A phenylalanine on one of the target's helices lay amid the binding site, with a proline and a leucine nearby and polar loops to either side. The target was a DUF1893 domain-containing protein from Oscillospiraceae, and the binder was an 83-residue minibinder. Nothing was measured in a lab: every structure and effect was a computed prediction.

Target sequence: MTDAQLHELLKDNGYTLAVLKGDQVVFHSQERGLKPLYQLYRQQPELLRDSVIADKVTGKAAAVLAVLGGAKEVYSDLISEHAFQVLESGGVKTRYGGKAPYIINRTKTGMCPMETLVMDAASPEEGAARLIEFFEGLKEKQNGTEKNERH

Starting binder: QELEEEIERFRRSVSGRVIFLLDKDEDGNKIAIVFGFDSNGKIRRLVIPYSLSEDFQRLLKEKDPKIQIYWFDFEKDLDFEEQ

Each step made paired changes to the current lead, initially this starting binder, so neither change could be credited alone.

Step 1 changed binder Arg44 to His and Leu78 to Glu. Arg44 had no steady partner, while helical Leu78 rested against target Pro113 and Phe134. The pair was expected to weaken binding greatly. No reliable complex emerged, perhaps because a carboxylate was costly to bury against nonpolar rings.

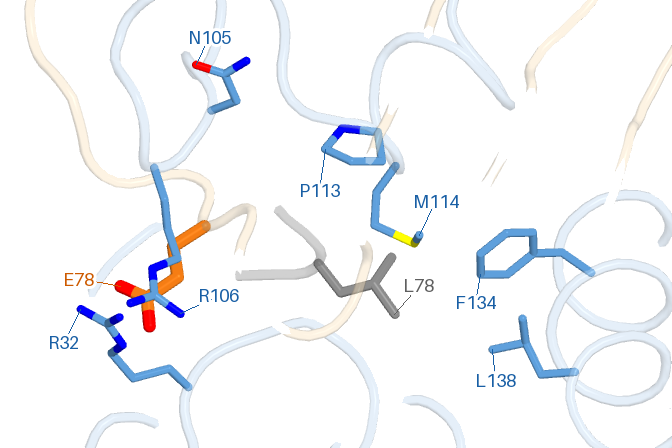
Leu78 to Glu, overlaid on the earlier pose near target Pro113 and Phe134, with the old side chain gray, the new one orange and target residues blue. Here and below, any dashes link polar atoms that lie close in one sampled model; the text goes by what most predictions agree on, which may be fewer bonds.

Step 2 changed Arg45 to Ile and Glu75 to Ala. Arg45, on the third strand, lay against target Gly137, Glu140 and Glu146 and hydrogen-bonded to the Glu140 backbone; Glu75 grazed target Arg106. The variant was predicted to underperform the current lead. The binder shifted, with Ile45 meeting target Phe134 and Gly137 and Ala75 touching nothing consistently. Isoleucine could not replace arginine's hydrogen bond, which may have mattered.

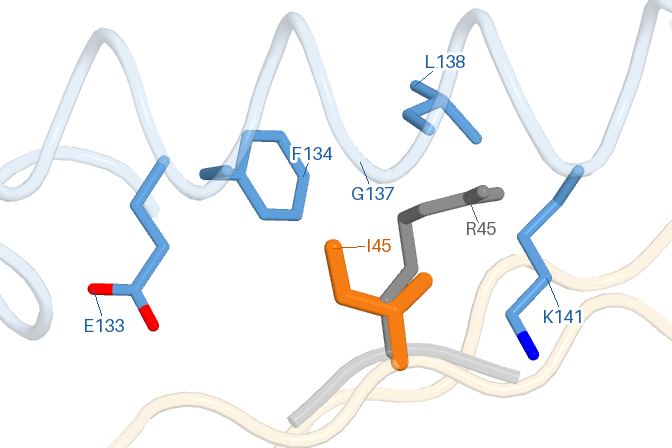
Arg45 to Ile near target Phe134 and Gly137, with the old binder overlaid on the new pose.

Step 3 changed Glu6 to Ile and Pro49 to Phe. Glu6, in the first helix, touched target Gly144 and hydrogen-bonded to the Thr145 backbone; Pro49 met target Asn143. Predicted affinity stood far below that of the current lead. The placement became uncertain; branched or bulky hydrophobic groups may have fitted this polar loop poorly.

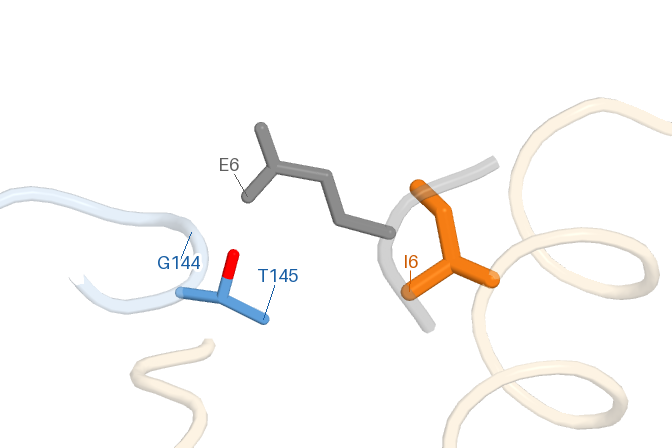
Glu6 to Ile, overlaid on the earlier pose beside target Gly144 and Thr145.

Step 4 changed Tyr50 to Lys and Asp79 to Gly. Tyr50 had no regular contact, and Asp79, in the binder's tail, formed a salt bridge with target Arg32. Engagement with the target likely remained steady. Neither new residue found a partner, but the binder shifted and its Phe80 reached target Lys35 and Phe135, possibly offsetting the lost bridge. The changes were not kept.

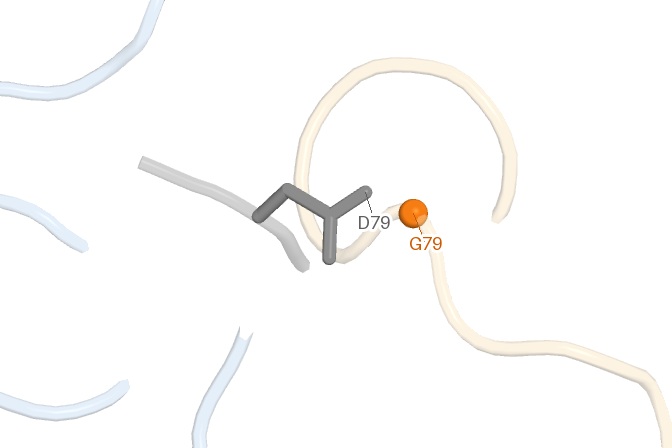
Asp79 to Gly, with the old binder overlaid on the new pose and no target residue near enough to draw.

Step 5 changed Ile43 to Arg and Glu82 to Leu. Ile43, on the third strand, leaned on target Arg130 and Glu133; Glu82, in the tail, touched target Lys56. Afterward, the modelled complex showed severely impaired binding. No dependable pose was found, though a positive charge beside target Arg130 was a plausible liability.

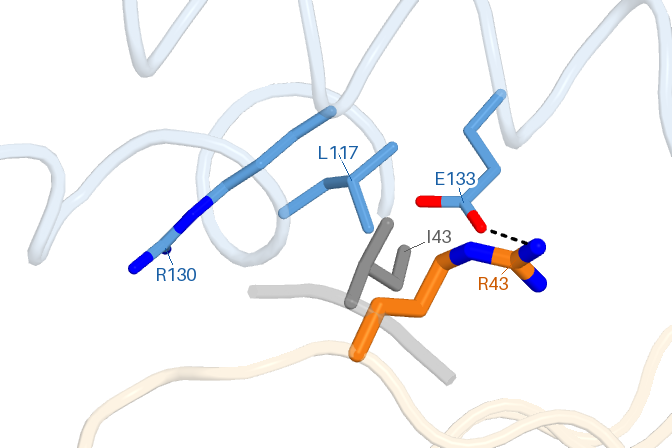
Ile43 to Arg, with target Leu117, Arg130 and Glu133.

Step 6 changed Asp25 to Gly and Phe37 to Tyr. Asp25 brushed target Lys141, and Phe37, on the second strand, sat against target Leu117 and Arg130. This was expected to weaken binding sharply. The complex could not be placed reliably. The added hydroxyl may have crowded the site, or glycine may have loosened the first strand.

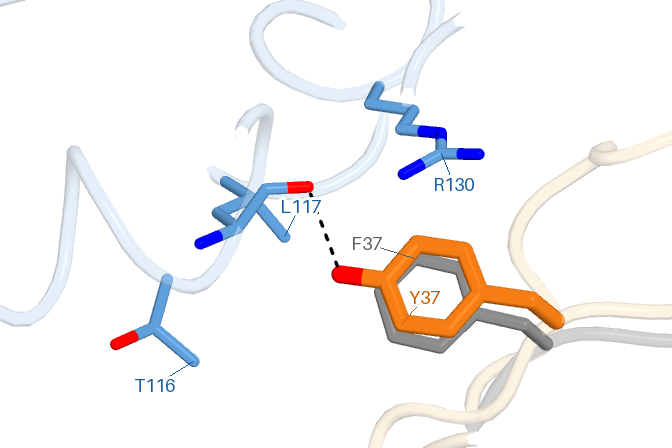
Phe37 to Tyr, with target Thr116, Leu117 and Arg130.

Step 7 changed Phe72 to Ser and Glu82 to Met. Phe72, on the fourth strand, covered target Pro113, while Glu82 lay by target Lys56. In the prediction, this binder underperformed the current lead. Its pose was unresolved, but serine would probably have left much of the proline uncovered.

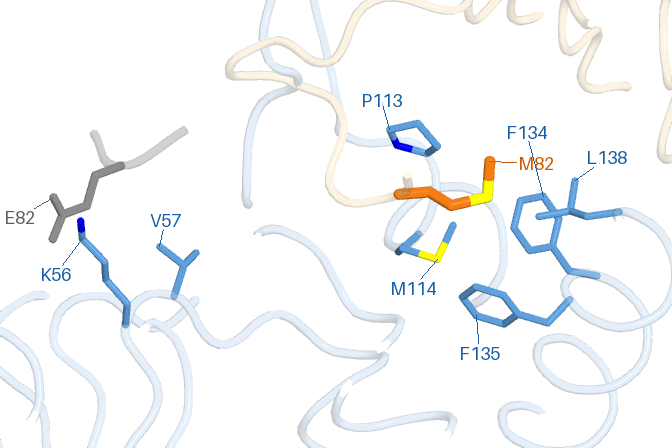
Glu82 to Met, overlaid on the earlier pose near target Lys56, Val57 and Phe135.

Step 8 changed Ile43 to Pro and Glu75 to Asp, replacing residues that met target Arg130 and Glu133 and skimmed target Arg106, respectively. Computed affinity stood below that of the current lead. No trustworthy pose resulted. Proline lacks a backbone amide hydrogen and may have distorted the strand.

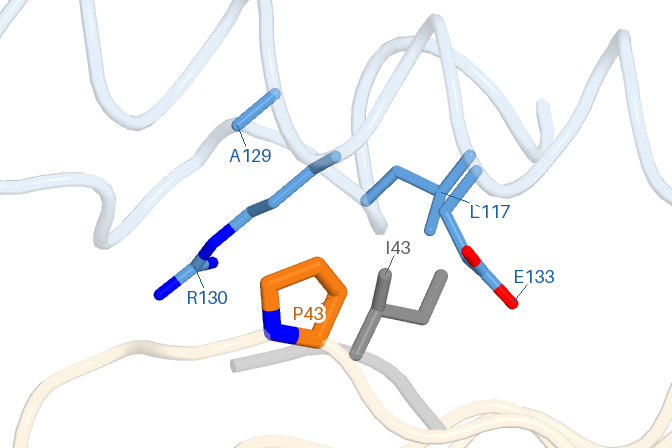
Ile43 to Pro, with target Leu117, Arg130 and Glu133.

Step 9 changed Ile43 to Leu and Asp77 to Glu. Ile43 touched target Arg130 and Glu133, and helical Asp77 only grazed target Asn105, Thr107 and Pro113. Predicted engagement intensified, and this variant became the current lead. Leu43 additionally reached target Leu117 and Phe134, while Glu77 hydrogen-bonded to target Asn105, Thr107 and the Arg106 backbone. Leucine's more distant branch and glutamate's extra methylene apparently provided useful reach.

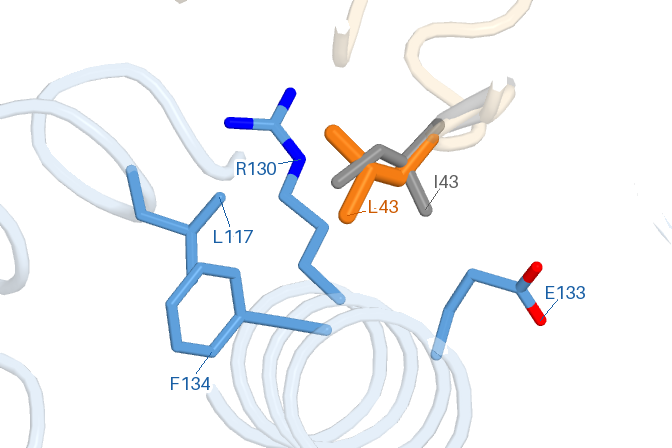
Ile43 to Leu, with target Leu117, Arg130, Glu133 and Phe134.

Step 10 changed Arg44 to Glu and Lys76 to Arg. Arg44 had no steady partner, and helical Lys76 touched target Thr107. Following these changes, the complex showed heavily impaired binding in the model. There was no credible pose, and the old contacts offered little explanation. Both variants replacing Arg44 fared badly, hinting at a role within the binder.

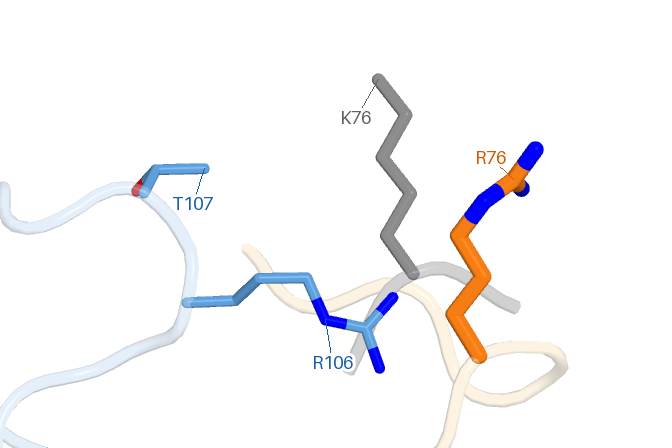
Lys76 to Arg, with target Arg106 and Thr107.

Step 11 changed Glu6 to Arg and Ile19 to Met. Glu6 touched target Gly144 and hydrogen-bonded to Thr145; Ile19, on the first strand, spanned target Thr116 and Leu117. The changes were expected to weaken binding. Arg6 met target Asn143 instead, Met19 kept only target Leu117, and binder Glu77 lost its bonds to target Arg106. Flexible methionine may have supported this patch less well than isoleucine.

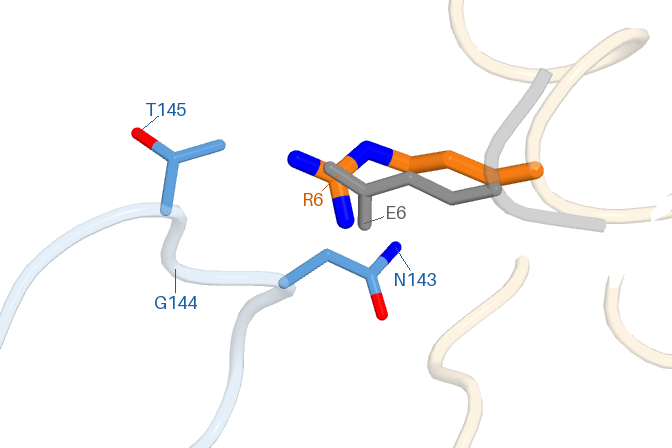
Glu6 to Arg, with target Asn143, Gly144 and Thr145.

Step 12 changed Gln1 to Met and Phe72 to Tyr. Gln1 made no lasting contact, while Phe72 now lay across target Cys112, Pro113 and Thr116. The variant was predicted to outperform the current lead and replaced it. Tyr72 kept that packing and added hydrogen bonds to target Thr116 and the Met111 backbone. With Met1 still unengaged, the hydroxyl was the likelier cause.

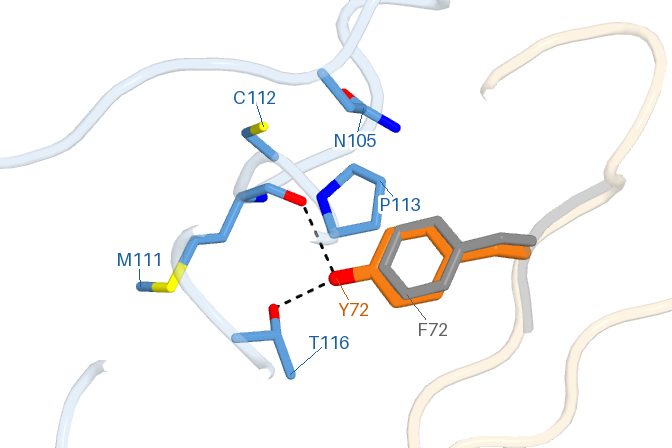
Phe72 to Tyr, with target Met111, Cys112, Pro113 and Thr116.

Step 13 changed Glu6 to Arg and Arg17 to Ile. Glu6 held target Gly144 and Thr145; Arg17, on the first strand, made a salt bridge with target Asp120 and a hydrogen bond to the Thr116 backbone. Modelled affinity stood far below that of the current lead. Arg6 had no steady partner, Ile17 made only glancing contacts, and binder Val47 lost target Gln142 and Asn143. Removing the charge opposite Asp120 probably contributed.

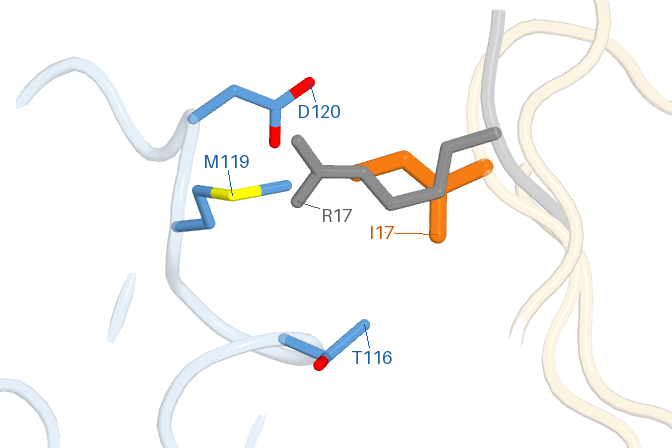
Arg17 to Ile, with target Thr116, Met119 and Asp120.

Step 14 changed Pro49 to Gly and Phe80 to Tyr. Pro49 rested on target Asn143, and Phe80 on target Lys35. Engagement likely faded steeply. In a shifted pose, Tyr80 reached target Arg32, Gly33, Val57 and Ile103, but Gly49 lost contact and the binder's first helix lost its hold on target Asn143 and Gly144. Proline's rigidity may have steadied that edge.

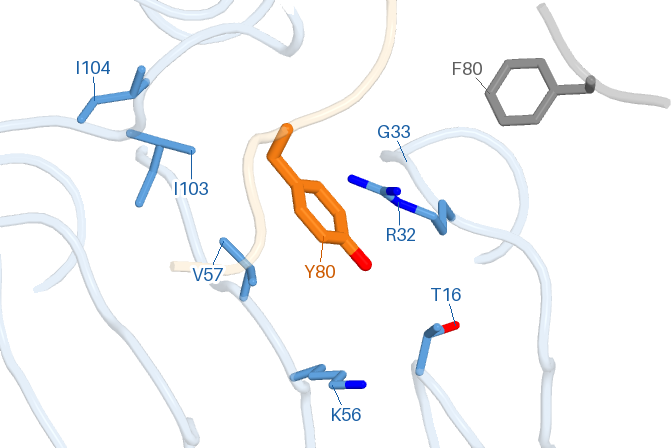
Phe80 to Tyr near target Arg32, Val57 and Ile103, with the old binder overlaid on the new pose.

Step 15 changed Glu6 to Tyr and Phe37 to Ile. Glu6 lay on target Gly144 and Thr145, hydrogen-bonding to the latter; Phe37 met target Leu117 and Arg130. The resulting complex showed improved predicted binding, making this the current lead. Tyr6 covered the same loop residues without hydrogen bonds, and Ile37 retained only target Arg130. The contacts did not clearly explain the gain, though a flat ring could suit glycine's exposed backbone.

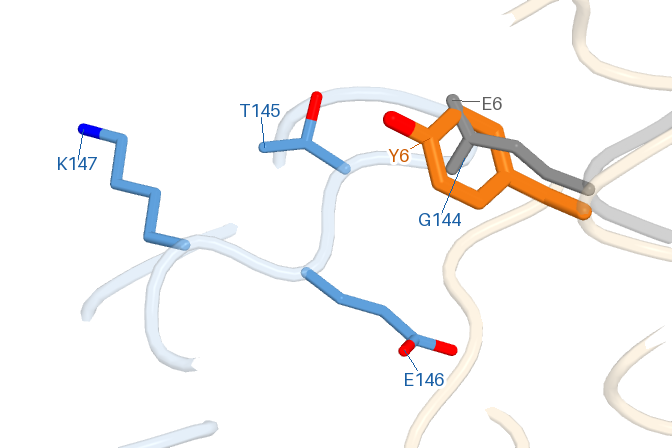
Glu6 to Tyr, with target Gly144, Thr145 and Glu146.

Step 16 changed Asp27 to Lys and Tyr70 to His. Asp27 sat in a loop without a steady partner, and Tyr70, on the fourth strand, touched target Thr116. The pair was expected to leave binding as it was and was not kept. Lys27 stayed unengaged and His70 preserved the contact, suggesting that a smaller ring sufficed.

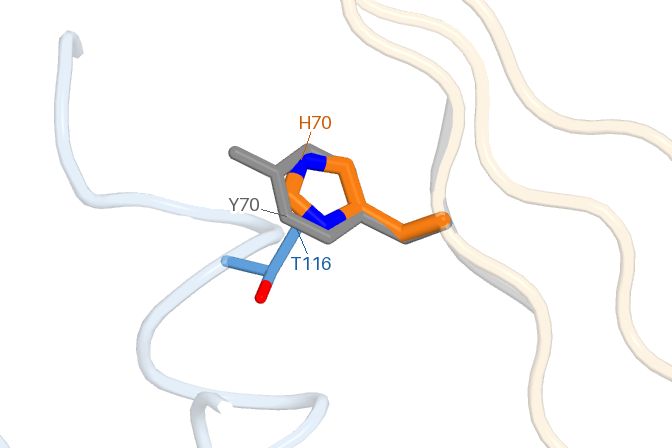
Tyr70 to His, with target Thr116.

Step 17 changed Tyr6 to Arg and Glu26 to Lys. Tyr6 covered target Gly144 and Thr145, while Glu26, in a loop, had no regular contact. This binder matched the current lead in predicted binding and was not adopted. Arg6 formed a salt bridge with target Glu146, and Lys26 brushed target Lys141 to Asn143. The bridge may have balanced lost packing, including that of binder Ile31 and Val47 on target Lys141.

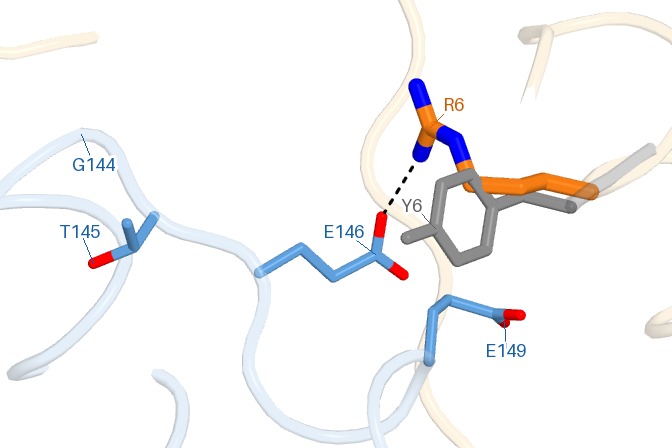
Tyr6 to Arg, with target Gly144, Thr145 and Glu146.

The best design came from step 15 and carried Gln1 to Met, Glu6 to Tyr, Phe37 to Ile, Ile43 to Leu, Phe72 to Tyr and Asp77 to Glu. It was predicted to bind far better than the start, with a confidently modelled interface.

Final binder: MELEEYIERFRRSVSGRVIFLLDKDEDGNKIAIVFGIDSNGKLRRLVIPYSLSEDFQRLLKEKDPKIQIYWYDFEKELDFEEQ

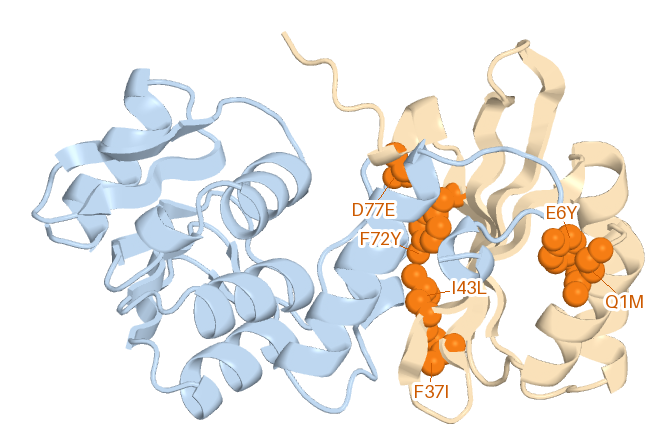
The whole final complex, with the target pale blue, the binder pale orange and side chains that differ from the start as orange spheres.

The predictions favored nonpolar cover over target Pro113, Leu117 and Phe134, supplied by binder Ile19, Leu21, Phe35, Leu43 and Leu78. Around it they favored polar groups with enough reach: binder Arg17 to target Asp120, Arg45 to the Glu140 backbone, Glu77 to the Asn105–Thr107 loop, and Tyr72, whose ring covered target Pro113 while its hydroxyl bonded nearby. Binder Val47 and Pro49 lined the target loop around Asn143, with Tyr6 alongside and compact Ile37 against target Arg130. Binder positions 27, 50, 70 and 79 appeared more tolerant.

With the caution that every change had a companion, the predictions argued against charge at binder positions 43 and 78, proline at 43, serine at 72, tyrosine at 37, and replacing Arg17, Arg44, Arg45 or Pro49.